# A minibinder against a Brevibacillus centrosporus class I SAM-dependent methyltransferase

Target sequence: MFNESSFTIPTAHLTSGTVYALDMEPQILSLLQEKVQREGLENVTYVEGIIEDIPLPNEAVRNVITSLVLHEVETLAKGLQETHRVLMPGGTSFCLEWGKKTTEQGPPLHHRIASDELEEQMKKEGFEVITRDYPTESHYILIVQKNRSQ

Starting binder: MTREERKESVKRELRAKYKAIREKAKENGLSTKQYLALLKYKSIEQLFKLFPDSDDDEVLIIENLEQ

Folding the sequences together gives this model.
């Protein structure tokens, strides 16, 4: 069915490097694994965890993708700090989120993070904002880069 | 097949899937899952602009697969 809502499979096609798929629920990871296996992909590693405590070493990845999850993080600052920690210098974090405005669909307004607020928090955590995009009336994309520490 | 040819093939396939998802969402009203699928494919196109031309980048993905 064309409804598959995953960044994992397209990304695994684009790189031969390891794609780490992190989720706190093992049932979700098991369903994803079935889909990945049907695609014949062998470069996905499934990681049980939460964004506030990512079980990867410092500077383990070049890119991080978060999709519609940051508004559910209990401690946003901790999640952003962990994202920064696991990125290589010069690496990027791609964030897709709901805009903070009333809409007919989506999470409750008080869970949403305004794009200006997320941008401010990203700057505090050592990121530079590279791109802002608004793919729909209800969503925004921020792409941020970890400063090179030289 | 070269790395560049592989990347272009994936981009073409994703663009075709993106168009089909968008058209279907318009025809039948939007479920949260269908709308999210559309957004993810558009977001993948944006990533192509920022991905280095390295074939071996490591990527961490954290995504909501249930909504």
């Amino acid at each position: 069915m064309f409804n598959e809502s995953s960044f994992t499979i397209p990304t695994a096609h684009l790189t031969s490097g390891t794609v780490y798929a992190l989720d706190m629920e093992p049932q979700i990871l098991s369903l994803l694994q079935e889909k990945v296996q049907r695609e014949g992909l062998e470069n996905v590693t499934y990681v049980e965890g939460i964004i506030e405590d990512i079980p990867l070493p410092n500077e383990a990845v070049r890119n991080v993708i978060t999709s519609l999850v940051l508004h559910e993080v209990e401690t946003l600052a901790k999640g952003l700090q962990e994202t920064h920690r696991v990125l290589m210098p010069g690496g990027t974090s791609f964030c897709l989120e709901w805009g903070k405005k009333t809409t007919e669909q989506g999470p409750p307004l008080h869970h949403r993070i305004a794009s200006d607020e997320l941008e401010e928090q990203m700057k505090k955590e050592g990121f530079e904002v590279i791109t802002r995009d608004y793919p729909t009336e209800s969503h925004y994309i921020l792409i941020v880069q970890k400063n090179r520490s030289q | 097949m070269t790395r560049e040819e592989r990347k272009e093939s994936v981009k073409r396939e994703l663009r075709a899937k993106y168009k089909a998802i968008r058209e279907k969402a318009k025809e039948n009203g939007l479920s949260t899952k269908q709308y999210l699928a559309l957004l993810k494919y558009k977001s993948i196109e944006q990533l192509f602009k920022l991905f280095p031309d390295s074939d071996d980048d490591e990527v961490l993905i954290i995504e909501n697969l249930e909504q």

All structures and binding outcomes here are predictions from modelled interfaces, not measurements.

## The strand and its neighbours

Round 1 combined A37N, in the binder's second helix, with E63R, in its strand. Ala37 had grazed the target's Glu4, while Glu63 had hydrogen-bonded to its Ser6, Thr8 and nearby backbone. Introducing the pair lowered predicted affinity, and the starting design remained the incumbent. The complex could not be modelled reliably, perhaps because arginine cannot accept hydrogen bonds as glutamate does.

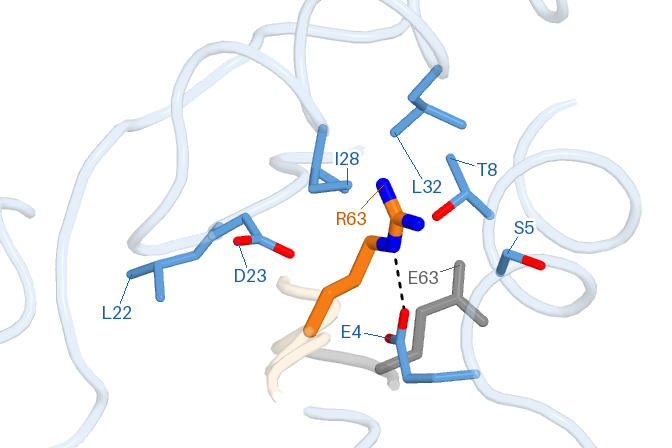
E63R near the target's Ser5, Thr8 and Asp23, with the old side chain gray, the new one orange and target residues blue. Here and below, any dashes link polar atoms that lie close in one sampled model; the discussion ignores those that don't recur across predictions.

Round 2 made Y35S in the second helix and E58D just before the strand. Tyr35 had touched the target's Thr136 and His139, and Glu58 its Val61 and the backbone of Arg62 and Asn63. The pair was a predicted gain for binding and was carried forward. Ser35 made no lasting contact, while Asp58 added a hydrogen bond to the backbone of target Thr18. The shorter acid may have suited that spot, though neither edit was tested alone.

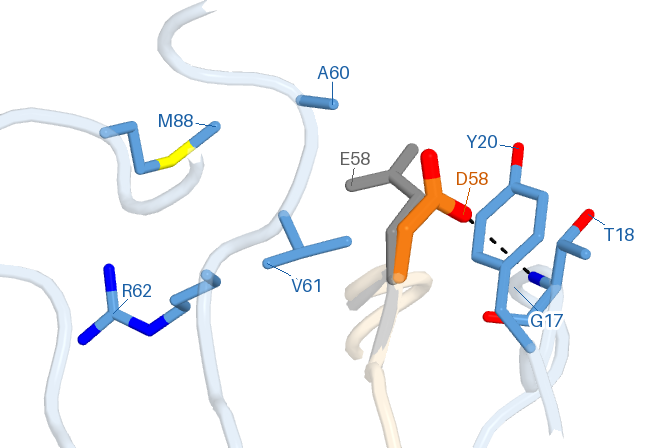
E58D with the target's Thr18, Val61 and Arg62.

Round 3 tried D55V in the short third helix and L65P after the strand. Asp55 had bonded through its backbone to target Ser16, and Leu65 had touched the target's Ile28 and Leu32. Modelled binding rose, and both edits stayed. Val55 made backbone bonds to the target's Thr15 and Ser16, and Pro65 retained the Ile28 contact. Proline may have steadied the binder's tail, or losing a charge may have helped.

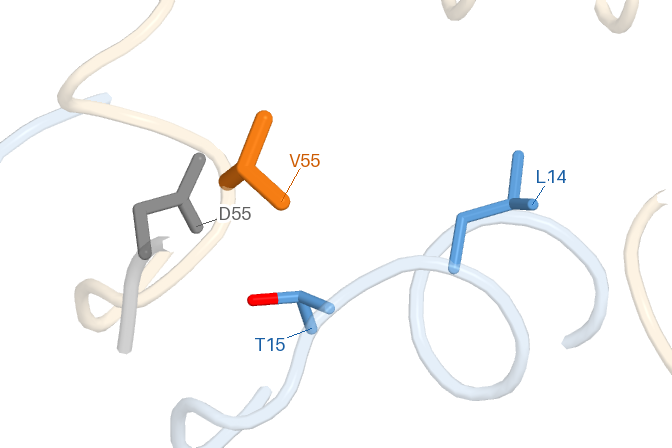
D55V beside the target's Leu14 and Thr15.

Round 4 brought D56E and V59K. Asp56 had hydrogen-bonded to target Ser16. Val59, opening the strand, had paired with the backbone of the target's Thr18 and Tyr20 and nestled against Val19, Asn63 and Ile65. These edits sharply lowered predicted affinity and were dropped. No dependable placement emerged, plausibly because lysine put a charge in a largely nonpolar slot.

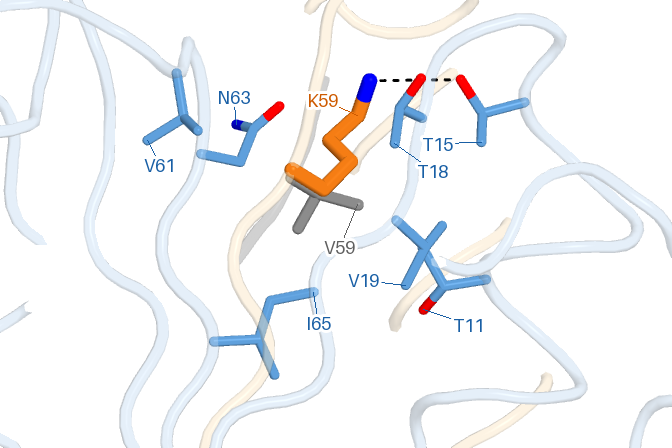
V59K among the target's Thr18, Val19, Asn63 and Ile65.

Round 5 paired L47H, in the second helix, with D58S. Leu47 had rested on target Ile65, and Asp58 against the target's Thr18, Tyr20 and Val61. The combination was a predicted loss, so the incumbent stood. Ser58 preserved those contacts, but His47 found no stable partner, suggesting that the cost lay at position 47.

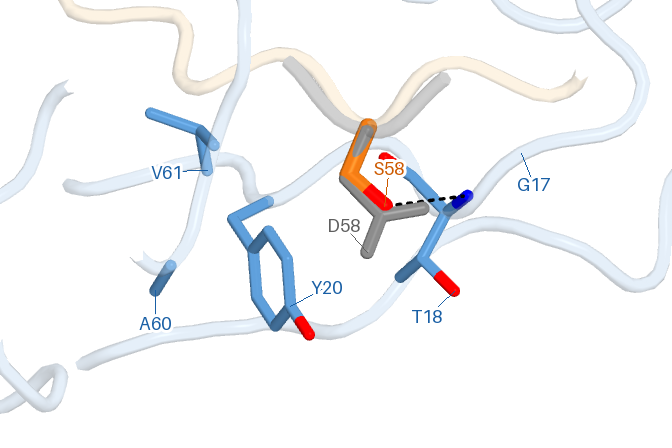
D58S with the target's Thr18, Tyr20 and Val61.

Round 6 tried K17N in the first helix and N64R just past the strand. Lys17 had touched target Phe2, and Asn64 had bonded to the backbone of the target's Ser67 and Leu68. Modelled binding fell steeply, and neither edit was kept. Asn17 lost contact, while Arg64 traded the backbone bonds for salt bridges with the target's Asp23 and Glu72. Exposed charge pairs may have been poor compensation for an anchored strand end.

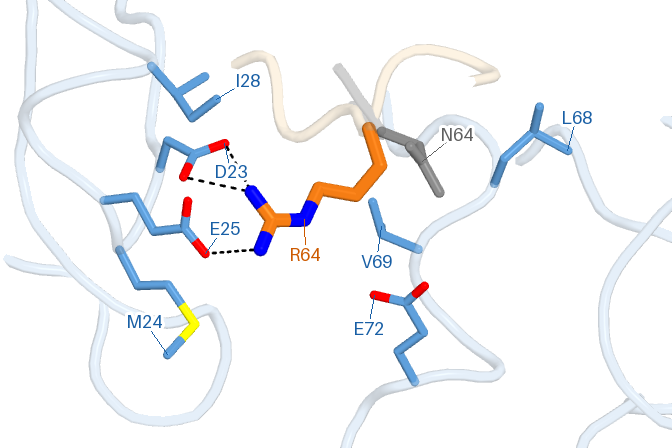
N64R near the target's Asp23, Leu68 and Glu72.

Round 7 made L47Q and E63F. Leu47 had lain against target Ile65, and Glu63 had hydrogen-bonded around the target's Phe7 and Thr8. Introducing them greatly reduced predicted affinity, and they were discarded. As in round 1, replacing Glu63 coincided with an uncertain binding mode, consistent with a need for its carboxylate, although Gln47 may have contributed.

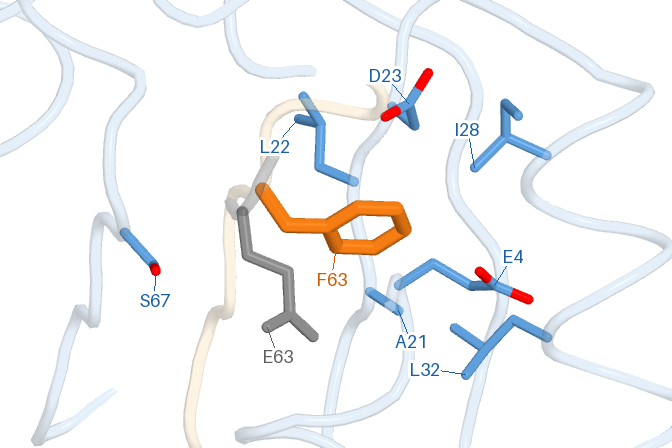
E63F near the target's Leu22, Asp23 and Ile28.

## The long helices and the tail

Round 8 changed second-helix neighbours with Q46S and L47M. Gln46 had skimmed the target's Thr131 and Asp133, and Leu47 had met its Ile65. The pair was a loss for computed binding and was set aside. Ser46 made no consistent contact, and Met47 reached the target's Phe94 as well as Ile65. These contacts did not explain the decline.

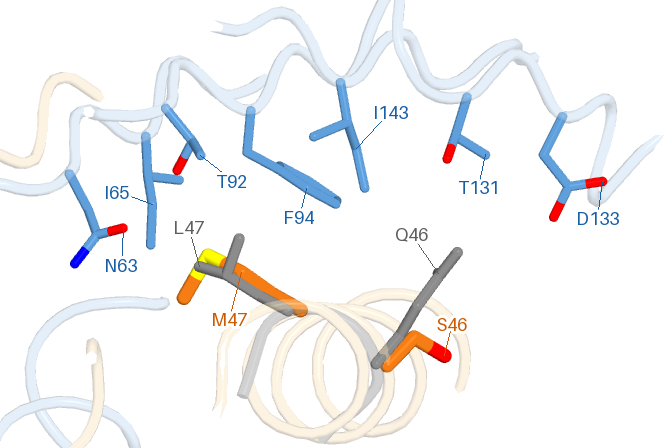
L47M and Q46S with the target's Ile65, Phe94, Thr131 and Asp133.

Round 9 tried I21L, at a first-helix position with no regular target contact, and P65K, where proline had touched target Ile28. Modelled binding dropped, leaving the incumbent in place. Leu21 stayed clear of the target and Lys65 still met Ile28, so any effect may have come from losing proline's rigidity.

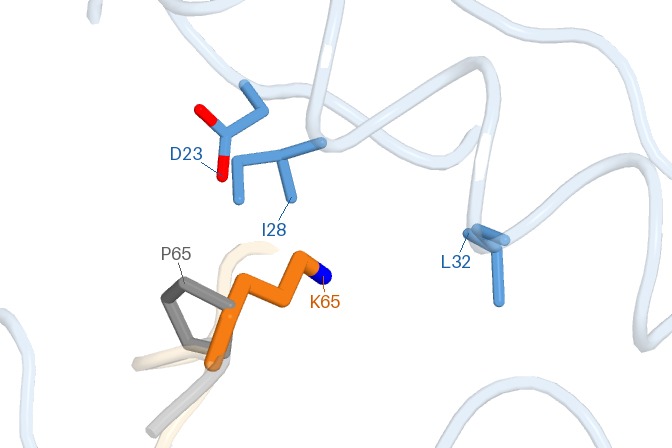
P65K beside the target's Asp23, Ile28 and Leu32.

Round 10 combined L14I and L50A, one in each long helix. The binder's Leu14 had touched the target's His13 and Leu14, while Leu50 had brushed its Thr131 and Ile143. The edits lowered predicted affinity and were not retained. Ile14 met target Phe2 instead, and Ala50 only grazed Ile143. Both residues may also have fitted less well between the binder's helices.

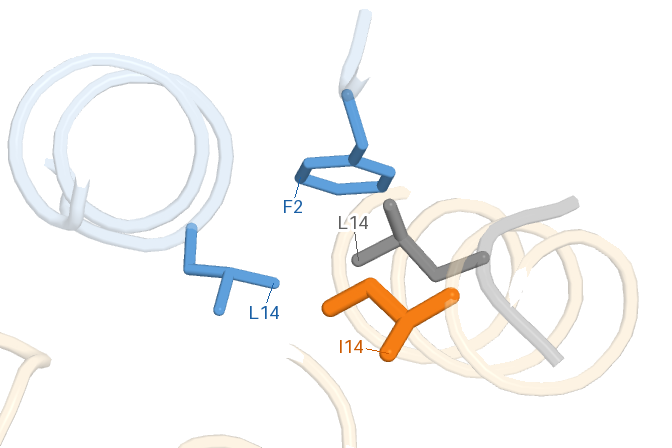
L14I with the target's Phe2 and Leu14, the old binder laid onto the new pose.

Round 11 made K7Q in the first helix and L47D in the second. Lys7 had touched target Ser16, and Leu47 target Ile65. This was a predicted loss, and the incumbent held. Gln7 bonded to the backbone of target Leu14, while Asp47 only skirted the target's Asn63, Thr92 and Phe94. An acid probably suited this greasy patch poorly.

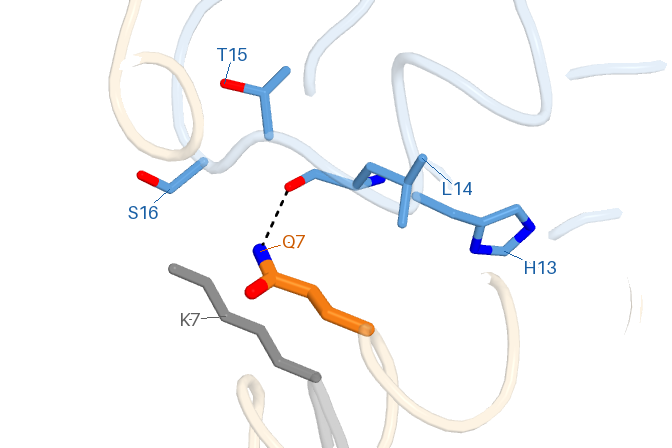
K7Q near the target's His13, Leu14 and Ser16.

Round 12 tried L36M and Q46I in the second helix. Leu36 had lightly touched target His139, and Gln46 the target's Thr131 and Asp133. Modelled binding rose markedly, and this design became the incumbent. Met36 settled against His139, while Ile46 had no persistent target contact. The first helix gained a new footing, with binder Lys11 on target Thr131 and binder Tyr18 on the target's Asp133 and Pro135. That rearrangement may explain the gain, but it could not be assigned to either edit.

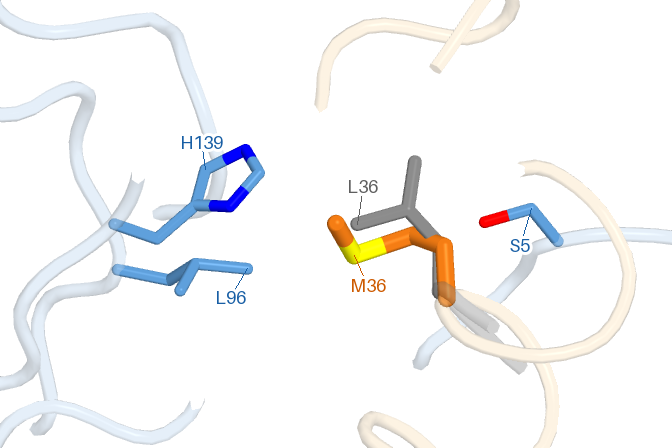
L36M with the target's Ser5, Leu96 and His139.

## Helix and strand anchors

Round 13 paired R12Q, at a first-helix position off the interface, with S43A, where the second helix had met target Phe94. Introducing them cut predicted affinity severely, and they were dropped. Gln12 remained away from the target, and Ala43 touched its Phe7 and Phe94. However, the binder shifted and lost the new Lys11 and Tyr18 contacts, suggesting that this arrangement was easily disturbed.

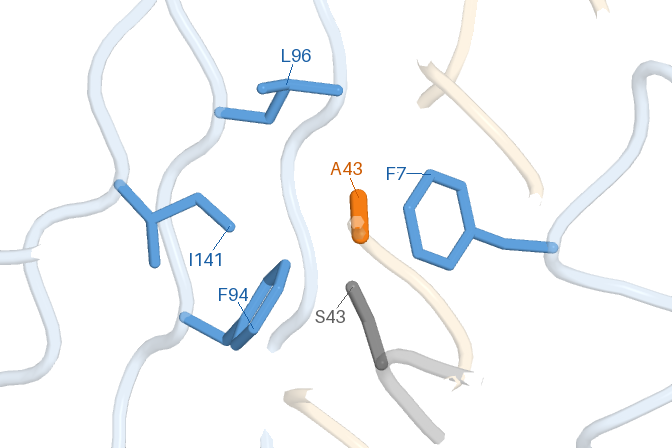
S43A with the target's Phe7, Phe94 and Leu96.

Round 14 made K40N in the second helix and I62Y in the strand. Lys40 had hydrogen-bonded to target Ser5 and lain along Ser6 and Phe7. Ile62 had sat among the target's Leu22, Ile51, Thr66 and Val69. The pair was a large predicted loss and was not kept. Asn40 lost the Ser6 contact, and Tyr62 lost Thr66 while preserving its backbone pairing. The ring may have fitted the pocket poorly.

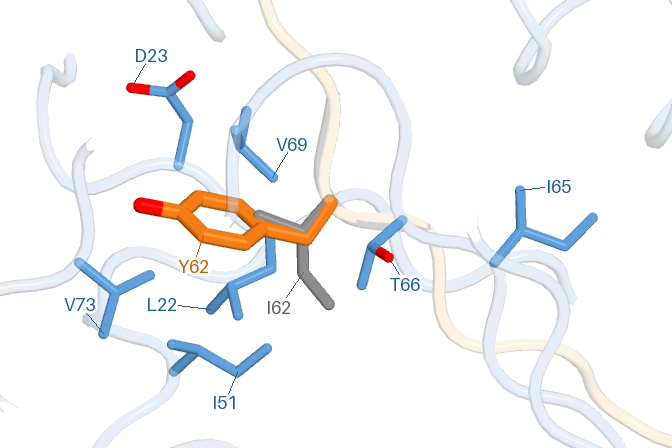
I62Y among the target's Leu22, Ile51, Thr66 and Val69.

Round 15 tried F48V and I62A. Phe48, in the second helix, had covered the target's Leu14 and Thr15, and Ile62 had occupied the same pocket as before. Modelled binding dropped sharply, so the incumbent remained. Val48 no longer reached Thr15, Ala62 lost the target's Thr66 and Val69, and the binder moved, shedding its Lys11 and Tyr18 contacts. The smaller side chains probably left gaps.

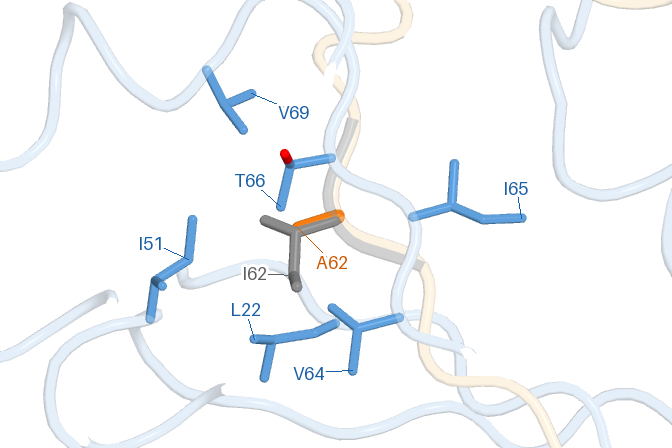
I62A with the target's Leu22, Ile51 and Val69.

Round 16 combined Y18F and L38T in the long helices. Tyr18 had touched the target's Asp133, Pro135 and Ile141, and Leu38 its Phe2. The edits strongly lowered predicted affinity and were left behind. Phe18 lost Pro135, and both Thr38 and the binder's Tyr41 lost Phe2. The missing hydroxyl or the reduced nonpolar cover could have been responsible.

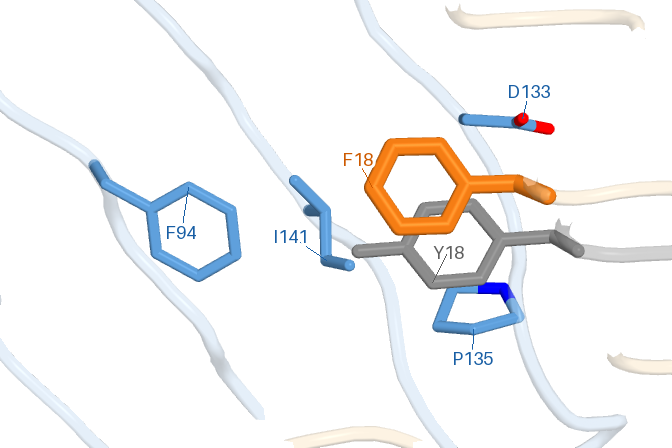
Y18F near the target's Asp133, Pro135 and Ile141.

Round 17 made R3K in the first helix and K40L in the second. Arg3 had formed a salt bridge with target Glu128 and a hydrogen bond with Gln145, while Lys40 had bonded to target Ser5. This was a large loss for computed binding, and the incumbent stayed. Lys3 bonded to target Ser16 instead, and Leu40 lay along the target's Glu4 to Phe7 without a hydrogen bond. The binder's Lys11 and Tyr18 contacts were lost again, suggesting that the first helix had slipped.

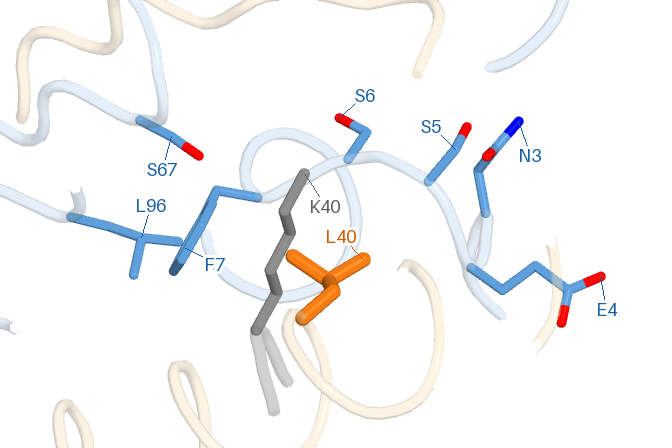
K40L with the target's Glu4, Ser5, Ser6 and Phe7.

## The assembled interface

The best design came from round 12 and carried Y35S, L36M, Q46I, D55V, E58D and L65P. Its interface was modelled confidently, and it was predicted to bind far better than the start.

Final binder: MTREERKESVKRELRAKYKAIREKAKENGLSTKQSMALLKYKSIEILFKLFPDSVDDDVLIIENPEQ

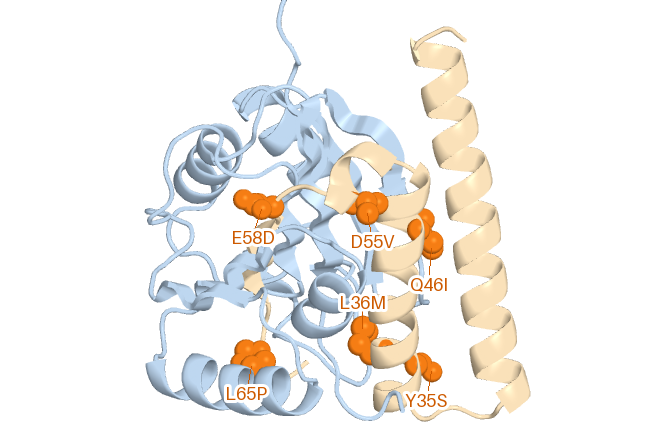
The final complex, target pale blue and binder pale orange, with side chains that differ from the start as orange spheres.

## What the target wants

Because edits came in pairs, these preferences are inferences. The predictions favored a binder strand paired on both sides, with the target's Thr18 to Leu22 and Asn63 to Ser67. Binder positions 59 to 62 carried aliphatic side chains, with Val59 preferred to lysine and Ile62 to tyrosine or alanine. Around them, the favored residues were Asp58, Glu63 for its hydrogen bonds near target Thr8, Asn64 and Pro65.

In the binder's second helix, the predictions favored nonpolar Met36, Leu38, Leu47 and Phe48 against the target's His139, Phe2, Phe94 and Leu14, respectively, with Lys40 bonding to target Ser5. In the first helix, they favored Arg3 at target Glu128 and Tyr18 beside target Pro135. They disfavored polar residues at binder position 47, smaller nonpolar anchors, salt bridges gained at the cost of backbone bonds, and changes that pulled the first helix away from the target's Glu128 to Pro135 stretch.